Mutating a minibinder against an alpha/beta fold hydrolase

A glutamate sits in the loop between a leucine-rich helix and a β-strand, a negative charge beside a largely hydrophobic site. The target is a bacterial alpha/beta fold hydrolase, possibly one domain of it. All structures and binding changes described here were computed, and none was checked by experiment.

Target sequence: MKTVDQLDGHWRLQNRFDFRGHSIAWDCIGNGPPAVLLHGTPFSSVEWRRIAPLLAQERRVYYFDMLGYGRSDMPNADVSRGIQNRLFAALCEHWGIGPPDIVAHDFGGSTALRGHLLDGLEYRSLTLIDPVAISPQGSALVQSAKQHEDVFSHLPAYVHEAILRAYIDGAV

Starting binder: GNPPLDFRPPTPALVVHTLPPDAEKVVEFVQKLLADAPDAKVEESKDDDTYSYTFTYRRGEDDKRRLIIRFPN

Predicted structure:
Amino acid sequence: MKTVDQLDGHWRLQNRFDFRGHSIAWDCIGNGPPAVLLHGTPFSSVEWRRIAPLLAQERRVYYFDMLGYGRSDMPNADVSRGIQNRLFAALCEHWGIGPPDIVAHDFGGSTALRGHLLDGLEYRSLTLIDPVAISPQGSALVQSAKQHEDVFSHLPAYVHEAILRAYIDGAV
Amino acid sequence: GNPPLDFRPPTPALVVHTLPPDAEKVVEFVQKLLADAPDAKVEESKDDDTYSYTFTYRRGEDDKRRLIIRFPN
């Protein structure tokens, strides 16, 4: 699961998906039941760079850059929250996966909740990290885990271990 | 003997784990998403080790669903 790109902090998205004429960058790693990582704003899937490889030990982990973020197209049009849950639904169909485990950060949490409640997407589980809140910049995902360490033990075990290990590795 | 009870499966549920455990913000967000759903309800429950909010709503006329947001005590 380790690659030179990931060890050097380099993050690559090797796949493209056409969504309404826009190019969406995505990738997947690992083997097993499907899991999807939803990034927040103003971030991109790169925020998962330390966590995705750890989750991939137990799951086939999918991630992508939302429309208007990272390496996906940045159209002139409004990239409001409504289009993102529709994009997510289209990707799940494209991937042909069964109900995935979802781990979602910040705005990604809004996308996941809207996907389930408005678009009827089925998930095996849903973990929300600092949903819809404005997180501190930088390593916000790992810092959120540190700030709320006392409650992390109630997450699904494989998510808890991956987040904890990413924090420990990052602190070294 | 007696016929079996009607064994309908439980209302489908999605269990949500949140960090931070700020239930009020998540509950408000879900309530806004369900604002147009008639009969949407939220119930709070508490066990020894867990604290939960259960949203019951309809996705369609015969399609009742639950969303359960769980927190540690």
């Amino acid at each position: 699961m380790k690659t030179v790109d990931q060890l050097d902090g380099h993050w690559r998205l090797q796949n493209r998906f056409d969504f309404r004429g826009h190019s969406i960058a995505w990738d997947c790693i690992g083997n097993g039941p499907p899991a999807v990582l939803l990034h927040g704003t103003p971030f991109s899937s790169v925020e998962w760079r330390r966590i995705a490889p750890l989750l991939a030990q137990e799951r086939r982990v999918y991630y992508f850059d939302m429309l208007g973020y990272g390496r996906s197209d940045m159209p002139n049009a409004d990239v409001s929250r409504g289009i993102q849950n529709r994009l997510f639904a289209a990707l799940c169909e494209h991937w042909g996966i069964g109900p995935p485990d979802i781990v979602a950060h910040d705005f990604g949490g809004s996308t996941a909740l809207r996907g389930h409640l408005l678009d009827g997407l089925e998930y095996r589980s849903l973990t929300l990290i600092d949903p819809v809140a404005i997180s501190p910049q930088g390593s916000a995902l790992v810092q959120s885990a540190k700030q709320h360490e006392d409650v992390f033990s109630h997450l699904p075990a494989y998510v808890h271990e991956a987040i904890l290990r990413a924090y420990i590795d990052g602190a070294v | 003997g007696n016929p079996p009870l009607d064994f309908r499966p439980p209302t489908p549920a999605l269990v949500v784990h949140t960090l931070p455990p700020d239930a009020e913000k998540v509950v408000e967000f879900v309530q806004k998403l369900l604002a147009d759903a008639p009969d949407a309800k939220v119930e709070e429950s508490k066990d020894d080790d867990t604290y939960s909010y259960t949203f019951t709503y309809r996705r369609g006329e015969d399609d009742k669903r639950r969303l359960i947001i769980r927190f540690p005590n």

The binder has 73 residues, so residues numbered above 100 belong to the target. At the start, the binder's first strand paired with the target strand at Leu126 and Leu128, its first helix lay against Leu113 and Leu117, and Arg59 and Arg65 formed salt bridges with that glutamate, Glu122. Each candidate was made from the best design so far, the parent.

1. The predicted consequence of Leu19→Ser, in the loop after the first strand, was stronger binding. Leucine had packed on Ile129 and Phe152 and made backbone hydrogen bonds with Leu128 and Asp130, whereas serine held no steady contact. The binder shifted: Val15 paired with Leu126, His17 met Thr127 and Asp22 bonded to the Asp130 backbone, while Thr18 lost its packing on Leu128. The smaller residue may have let the strand settle better. This candidate became the parent.

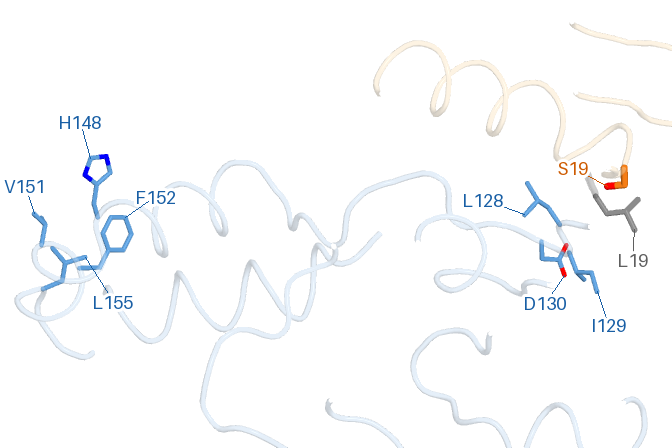
Leu19→Ser near target Leu128, Ile129, Asp130 and Phe152, with the old side chain gray, the new one orange and target residues blue. Dashes in these pictures mark polar contacts in a single prediction; only those that persist from model to model count as bonds in the text.

2. Tyr57→Glu/Arg59→Lys, in the third strand, was predicted to reduce affinity sharply relative to the parent. Tyrosine's packing on Leu117 and arginine's salt bridge with Glu122 went unreplaced. The Arg65 salt bridge, the Val15 pairing and Leu33's contact with Leu113 also disappeared. A carboxylate is a poor partner for leucine, and lysine lacks arginine's broad hydrogen-bonding group, so either mutation could have contributed.

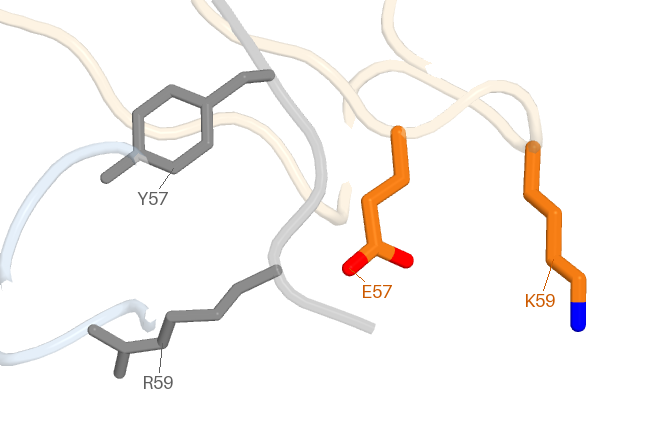
Close-up of the binder at Tyr57→Glu/Arg59→Lys.

3. The Arg59→Trp variant was expected to associate less readily than the parent. The indole packed along the target from Leu117 to Gly120, but the Glu122 salt bridge was gone, as were the contacts of His17 with Thr127 and Leu33 with Leu118. Extra packing apparently did not pay for the lost charge pair.

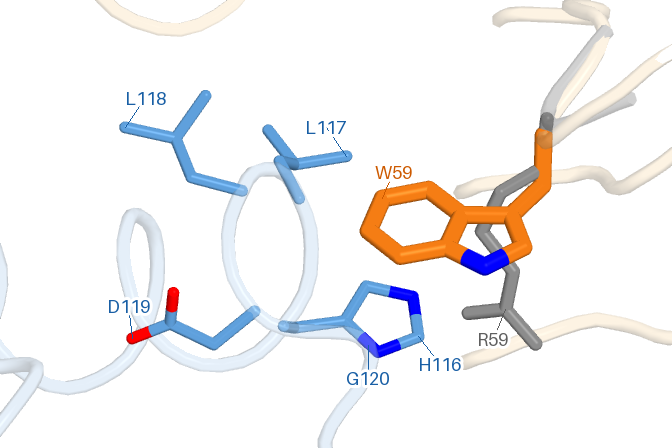
Arg59→Trp beside target residues His116 through Gly120.

4. With Val16→Pro, in the first strand, computed affinity fell steeply. Valine had rested on Leu126 and Leu128, and the proline variant could not be placed on the target with confidence. Proline lacks an amide hydrogen and restricts the backbone, so it probably distorted the pairing strand.

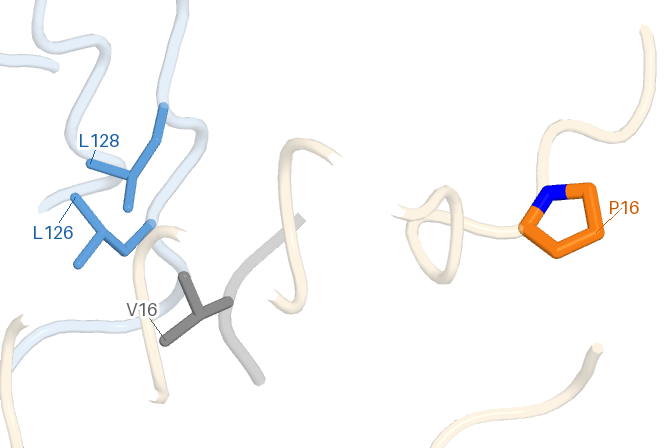
Val16→Pro with target Leu126 and Leu128.

5. Val16→Ile/Phe29→Tyr showed a loss in predicted affinity. Isoleucine kept valine's contacts with Leu126 and Leu128. In the first helix, tyrosine still lay on Ser110, Leu113 and Arg114 but lost phenylalanine's contact with Ala133. Either the added methylene or the hydroxyl may have fitted poorly, and the two were not tested apart.

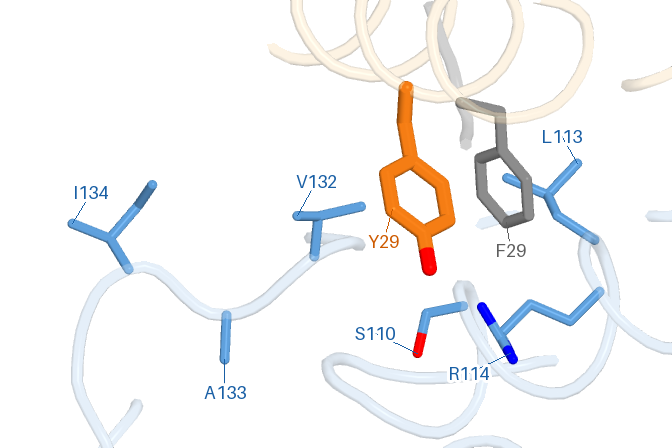
Phe29→Tyr among target Ser110, Leu113, Arg114 and Ala133.

6. Val15→Thr/His17→Phe, both in the first strand, left modelled binding about the same. Position 15 still paired with Leu126, while position 17 paired with Leu126 and Leu128 and packed on Thr127. These hydrogen bonds run through the backbone, which probably explains the tolerance. The parent was retained.

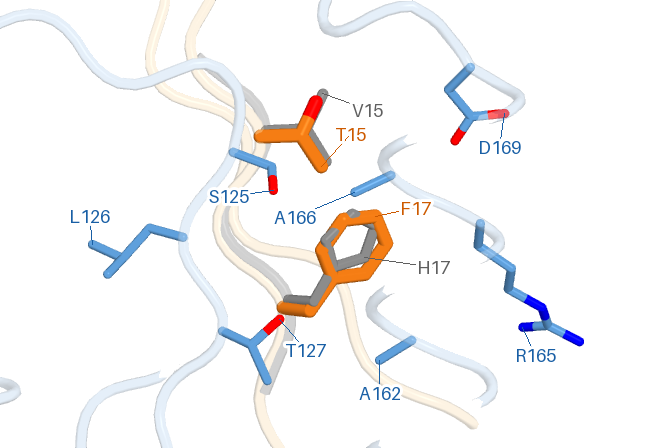
Val15→Thr/His17→Phe along target Ser125, Leu126 and Thr127.

7. Thr18→Val/Phe71→His was predicted to enhance affinity over the parent. At the end of the first strand, threonine's hydrogen bond to the Leu128 backbone gave way to valine packing on that leucine, and Val26 gained contact with Pro131. Position 71, in the fourth strand, had no steady target contact before or after. Better hydrophobic packing is a plausible explanation, though neither mutation was isolated. Both were carried into the new parent.

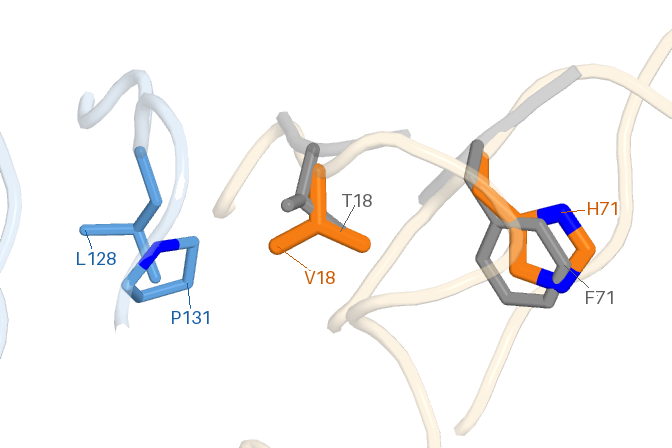
Thr18→Val/Phe71→His, with target Leu128 and Pro131.

8. On this new parent, Arg59→Trp was expected to make association less favorable. Arginine had bonded to the His116 backbone, packed on Gly120 and bridged to Glu122. Tryptophan again lay along Leu117 to Gly120 without replacing the polar interactions, suggesting that they mattered more than the area covered.

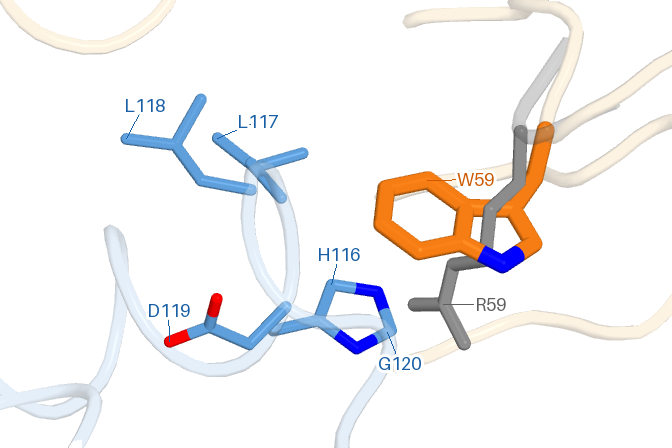
Arg59→Trp with target His116, Leu117, Leu118, Asp119 and Gly120.

9. As a result of His17→Tyr/Arg59→Trp, predicted affinity decreased. Tyrosine preserved the strand pairing and added packing on Thr127, while tryptophan made the same trade as before. The binder shifted, bringing Ser19 onto Val151 and Pro72 onto His154. Since tryptophan alone had been unfavorable, it was the likelier cause.

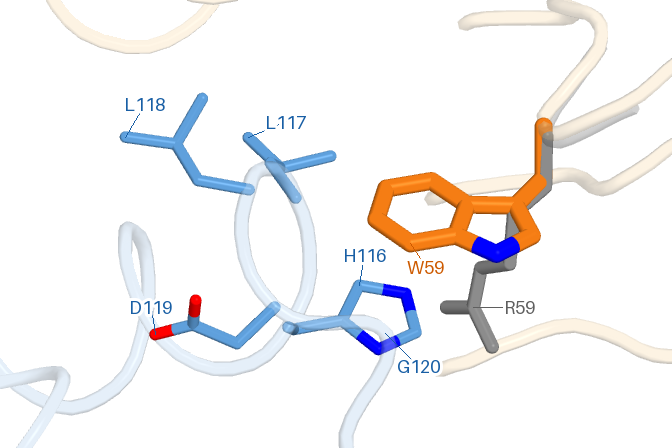
The Arg59→Trp mutation alongside target His116 through Gly120.

10. Lys25→Ser/Leu34→Ile, in the first helix, registered a loss in computed affinity. Lysine had packed on Pro131 and bonded to its backbone, whereas serine touched Ile134 instead. Isoleucine packed on Leu117, which leucine had only grazed, but Val26 left Pro131, and Val30 and Leu33 left Leu113. The helix seemed less well seated, through either mutation or both.

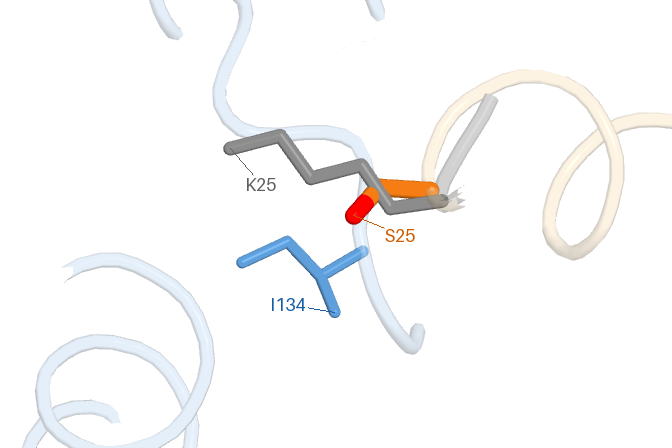
The Lys25→Ser mutation near target Ile134.

11. The predicted consequence of Leu67→Pro, in the fourth strand, was much weaker binding. Leucine had packed on Leu117, and no reliable binding mode emerged with proline. Besides removing a hydrophobic contact, proline may have disrupted the binder's own sheet.

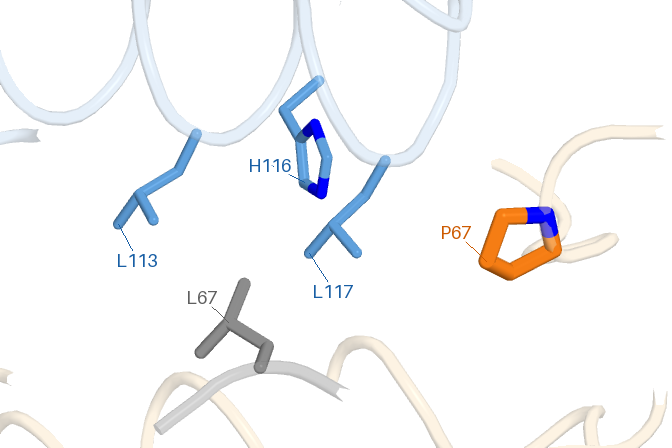
Leu67→Pro with target Leu113, His116 and Leu117.

12. Asp22→Arg, early in the first helix, was predicted to lower affinity compared with the parent. Aspartate had sat near the like-charged Asp130, so reversing the charge might have seemed helpful. Yet arginine formed no salt bridge and simply kept the packing on Pro131. The contacts did not explain the loss.

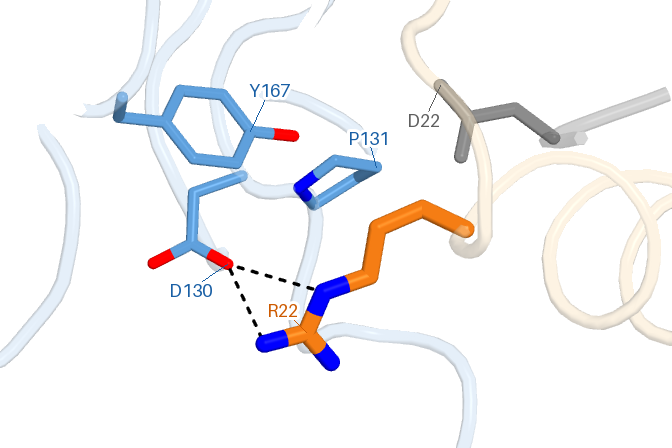
Asp22→Arg near target Asp130, Pro131 and Tyr167.

13. The Val26→Phe variant was expected to associate far less readily than the parent. From the first helix, valine had packed on Leu128 and Pro131. The ring kept Leu128 but left Pro131 for Gly109 and Leu113. His17 gained Pro156, and Pro20 and Pro72 gained Val151, but Val15 lost its pairing with Leu126. The added bulk probably pushed the strand out of position.

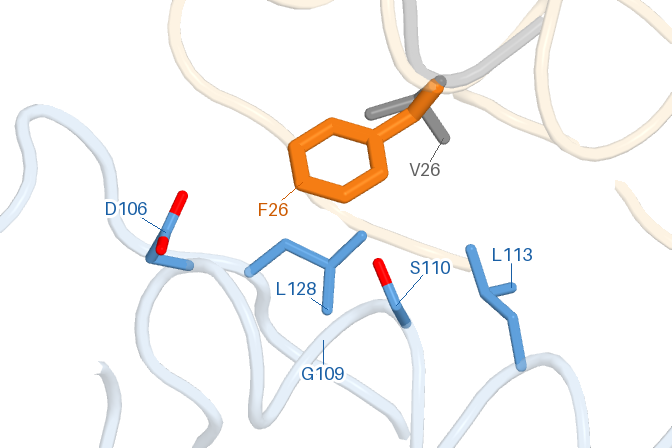
Val26→Phe among target Gly109, Ser110, Leu113 and Leu128.

14. With Leu14→Asp, in the first strand, modelled affinity dropped sharply. Leucine had nestled against His116, Tyr123, Ser125 and Leu126, and the aspartate variant gave no dependable complex. Burying a carboxylate there would cost its hydration while giving up hydrophobic packing, a likely reason for the drop.

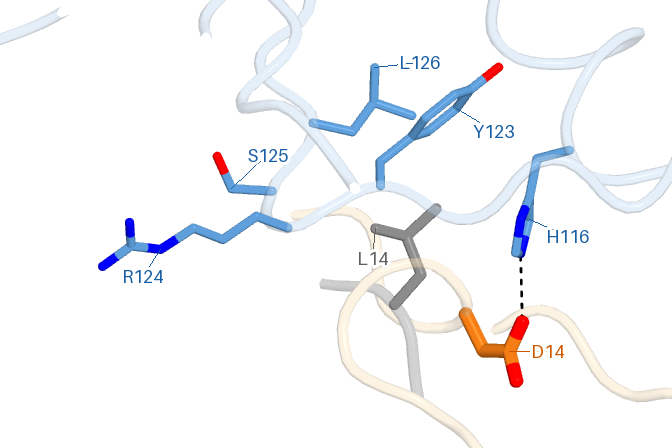
Leu14→Asp with target His116, Tyr123, Ser125 and Leu126.

15. Leu33→Phe/Leu34→His, in the first helix, showed a large loss in predicted affinity. Leu33 had spanned Leu113, Arg114 and Leu117, whereas phenylalanine reached Leu117 and Leu118. Position 34 still only brushed Leu117. As the binder shifted, Phe29 exchanged Ser110 for Leu117, Val26 left Pro131 and Val30 left Leu113. The larger ring at 33 may have displaced the helix, although histidine could share responsibility.

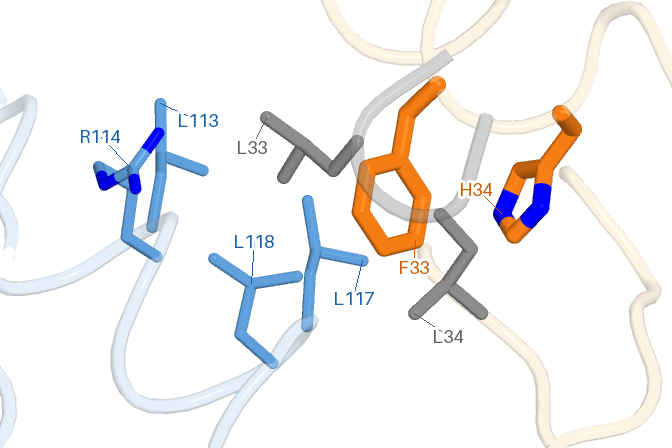
Leu33→Phe/Leu34→His against target Leu113, Arg114, Leu117 and Leu118.

16. His17→Phe on its own essentially preserved computed binding. The backbone hydrogen bonds with Leu126 and Leu128 persisted, supporting the idea that this position contributed mainly through its main chain. The parent stayed unchanged.

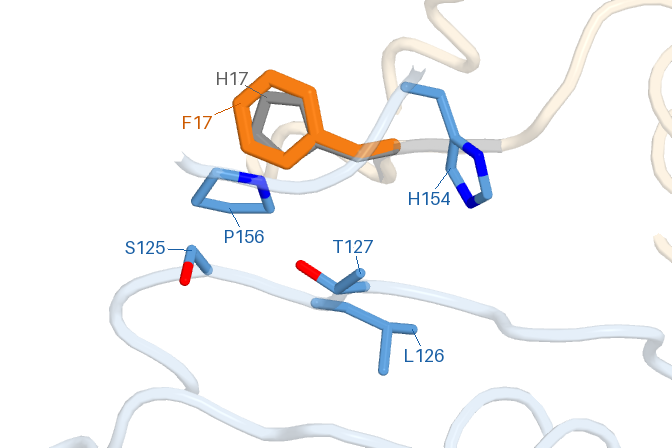
His17→Phe near target Leu126, Thr127, His154 and Pro156.

17. Val15→Tyr/Leu33→Val was predicted to reduce affinity relative to the parent. Tyrosine maintained the pairing with Leu126. Valine at 33 touched Leu117 and Leu118 but lost Leu113 and Arg114, as phenylalanine had. Leucine's shape may therefore suit this spot better than either replacement, though neither was tested alone.

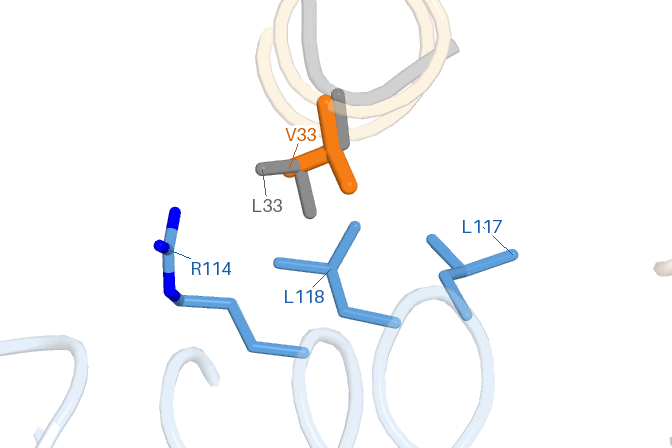
The Leu33→Val mutation beside target Arg114, Leu117 and Leu118.

The best design overall was candidate 7, carrying Thr18→Val/Leu19→Ser/Phe71→His. It was predicted to bind far better than the starting design, with a confidently modelled interface.

Final binder: GNPPLDFRPPTPALVVHVSPPDAEKVVEFVQKLLADAPDAKVEESKDDDTYSYTFTYRRGEDDKRRLIIRHPN

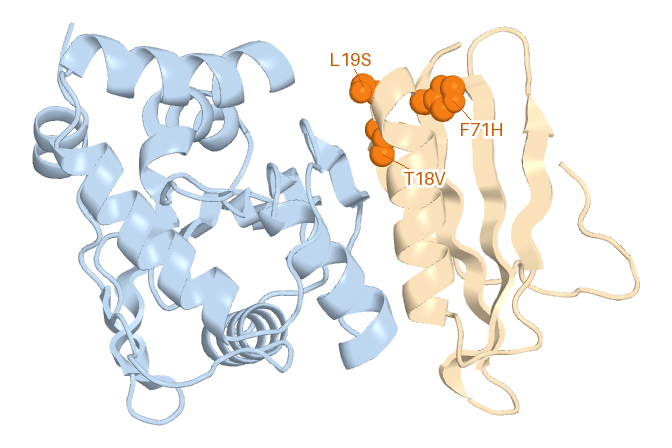
The whole final complex, with the target pale blue, the binder pale orange and side chains that differ from the start as orange spheres.

For this target, the predictions favor a binder strand paired with Leu126 and Leu128. That strand wants leucine at 14 against His116 and Tyr123, and compact hydrophobic residues at 16 and 18, followed by serine rather than leucine at 19. Positions 15 and 17 work mainly through their backbone and tolerated threonine and phenylalanine, respectively.

The favored helix places Lys25 on Pro131, a small Val26 on Leu128 and Pro131, and Phe29, Val30 and Leu33 against the target helix around Leu113. Tyr57 and Leu67 help cover Leu117, while arginines at 59 and 65 meet Glu122. The predictions argue against proline at strand positions 16 and 67, a carboxylate at 14, aromatic bulk at 26, arginine at 22, and trading the salt bridge at 59 for hydrophobic packing.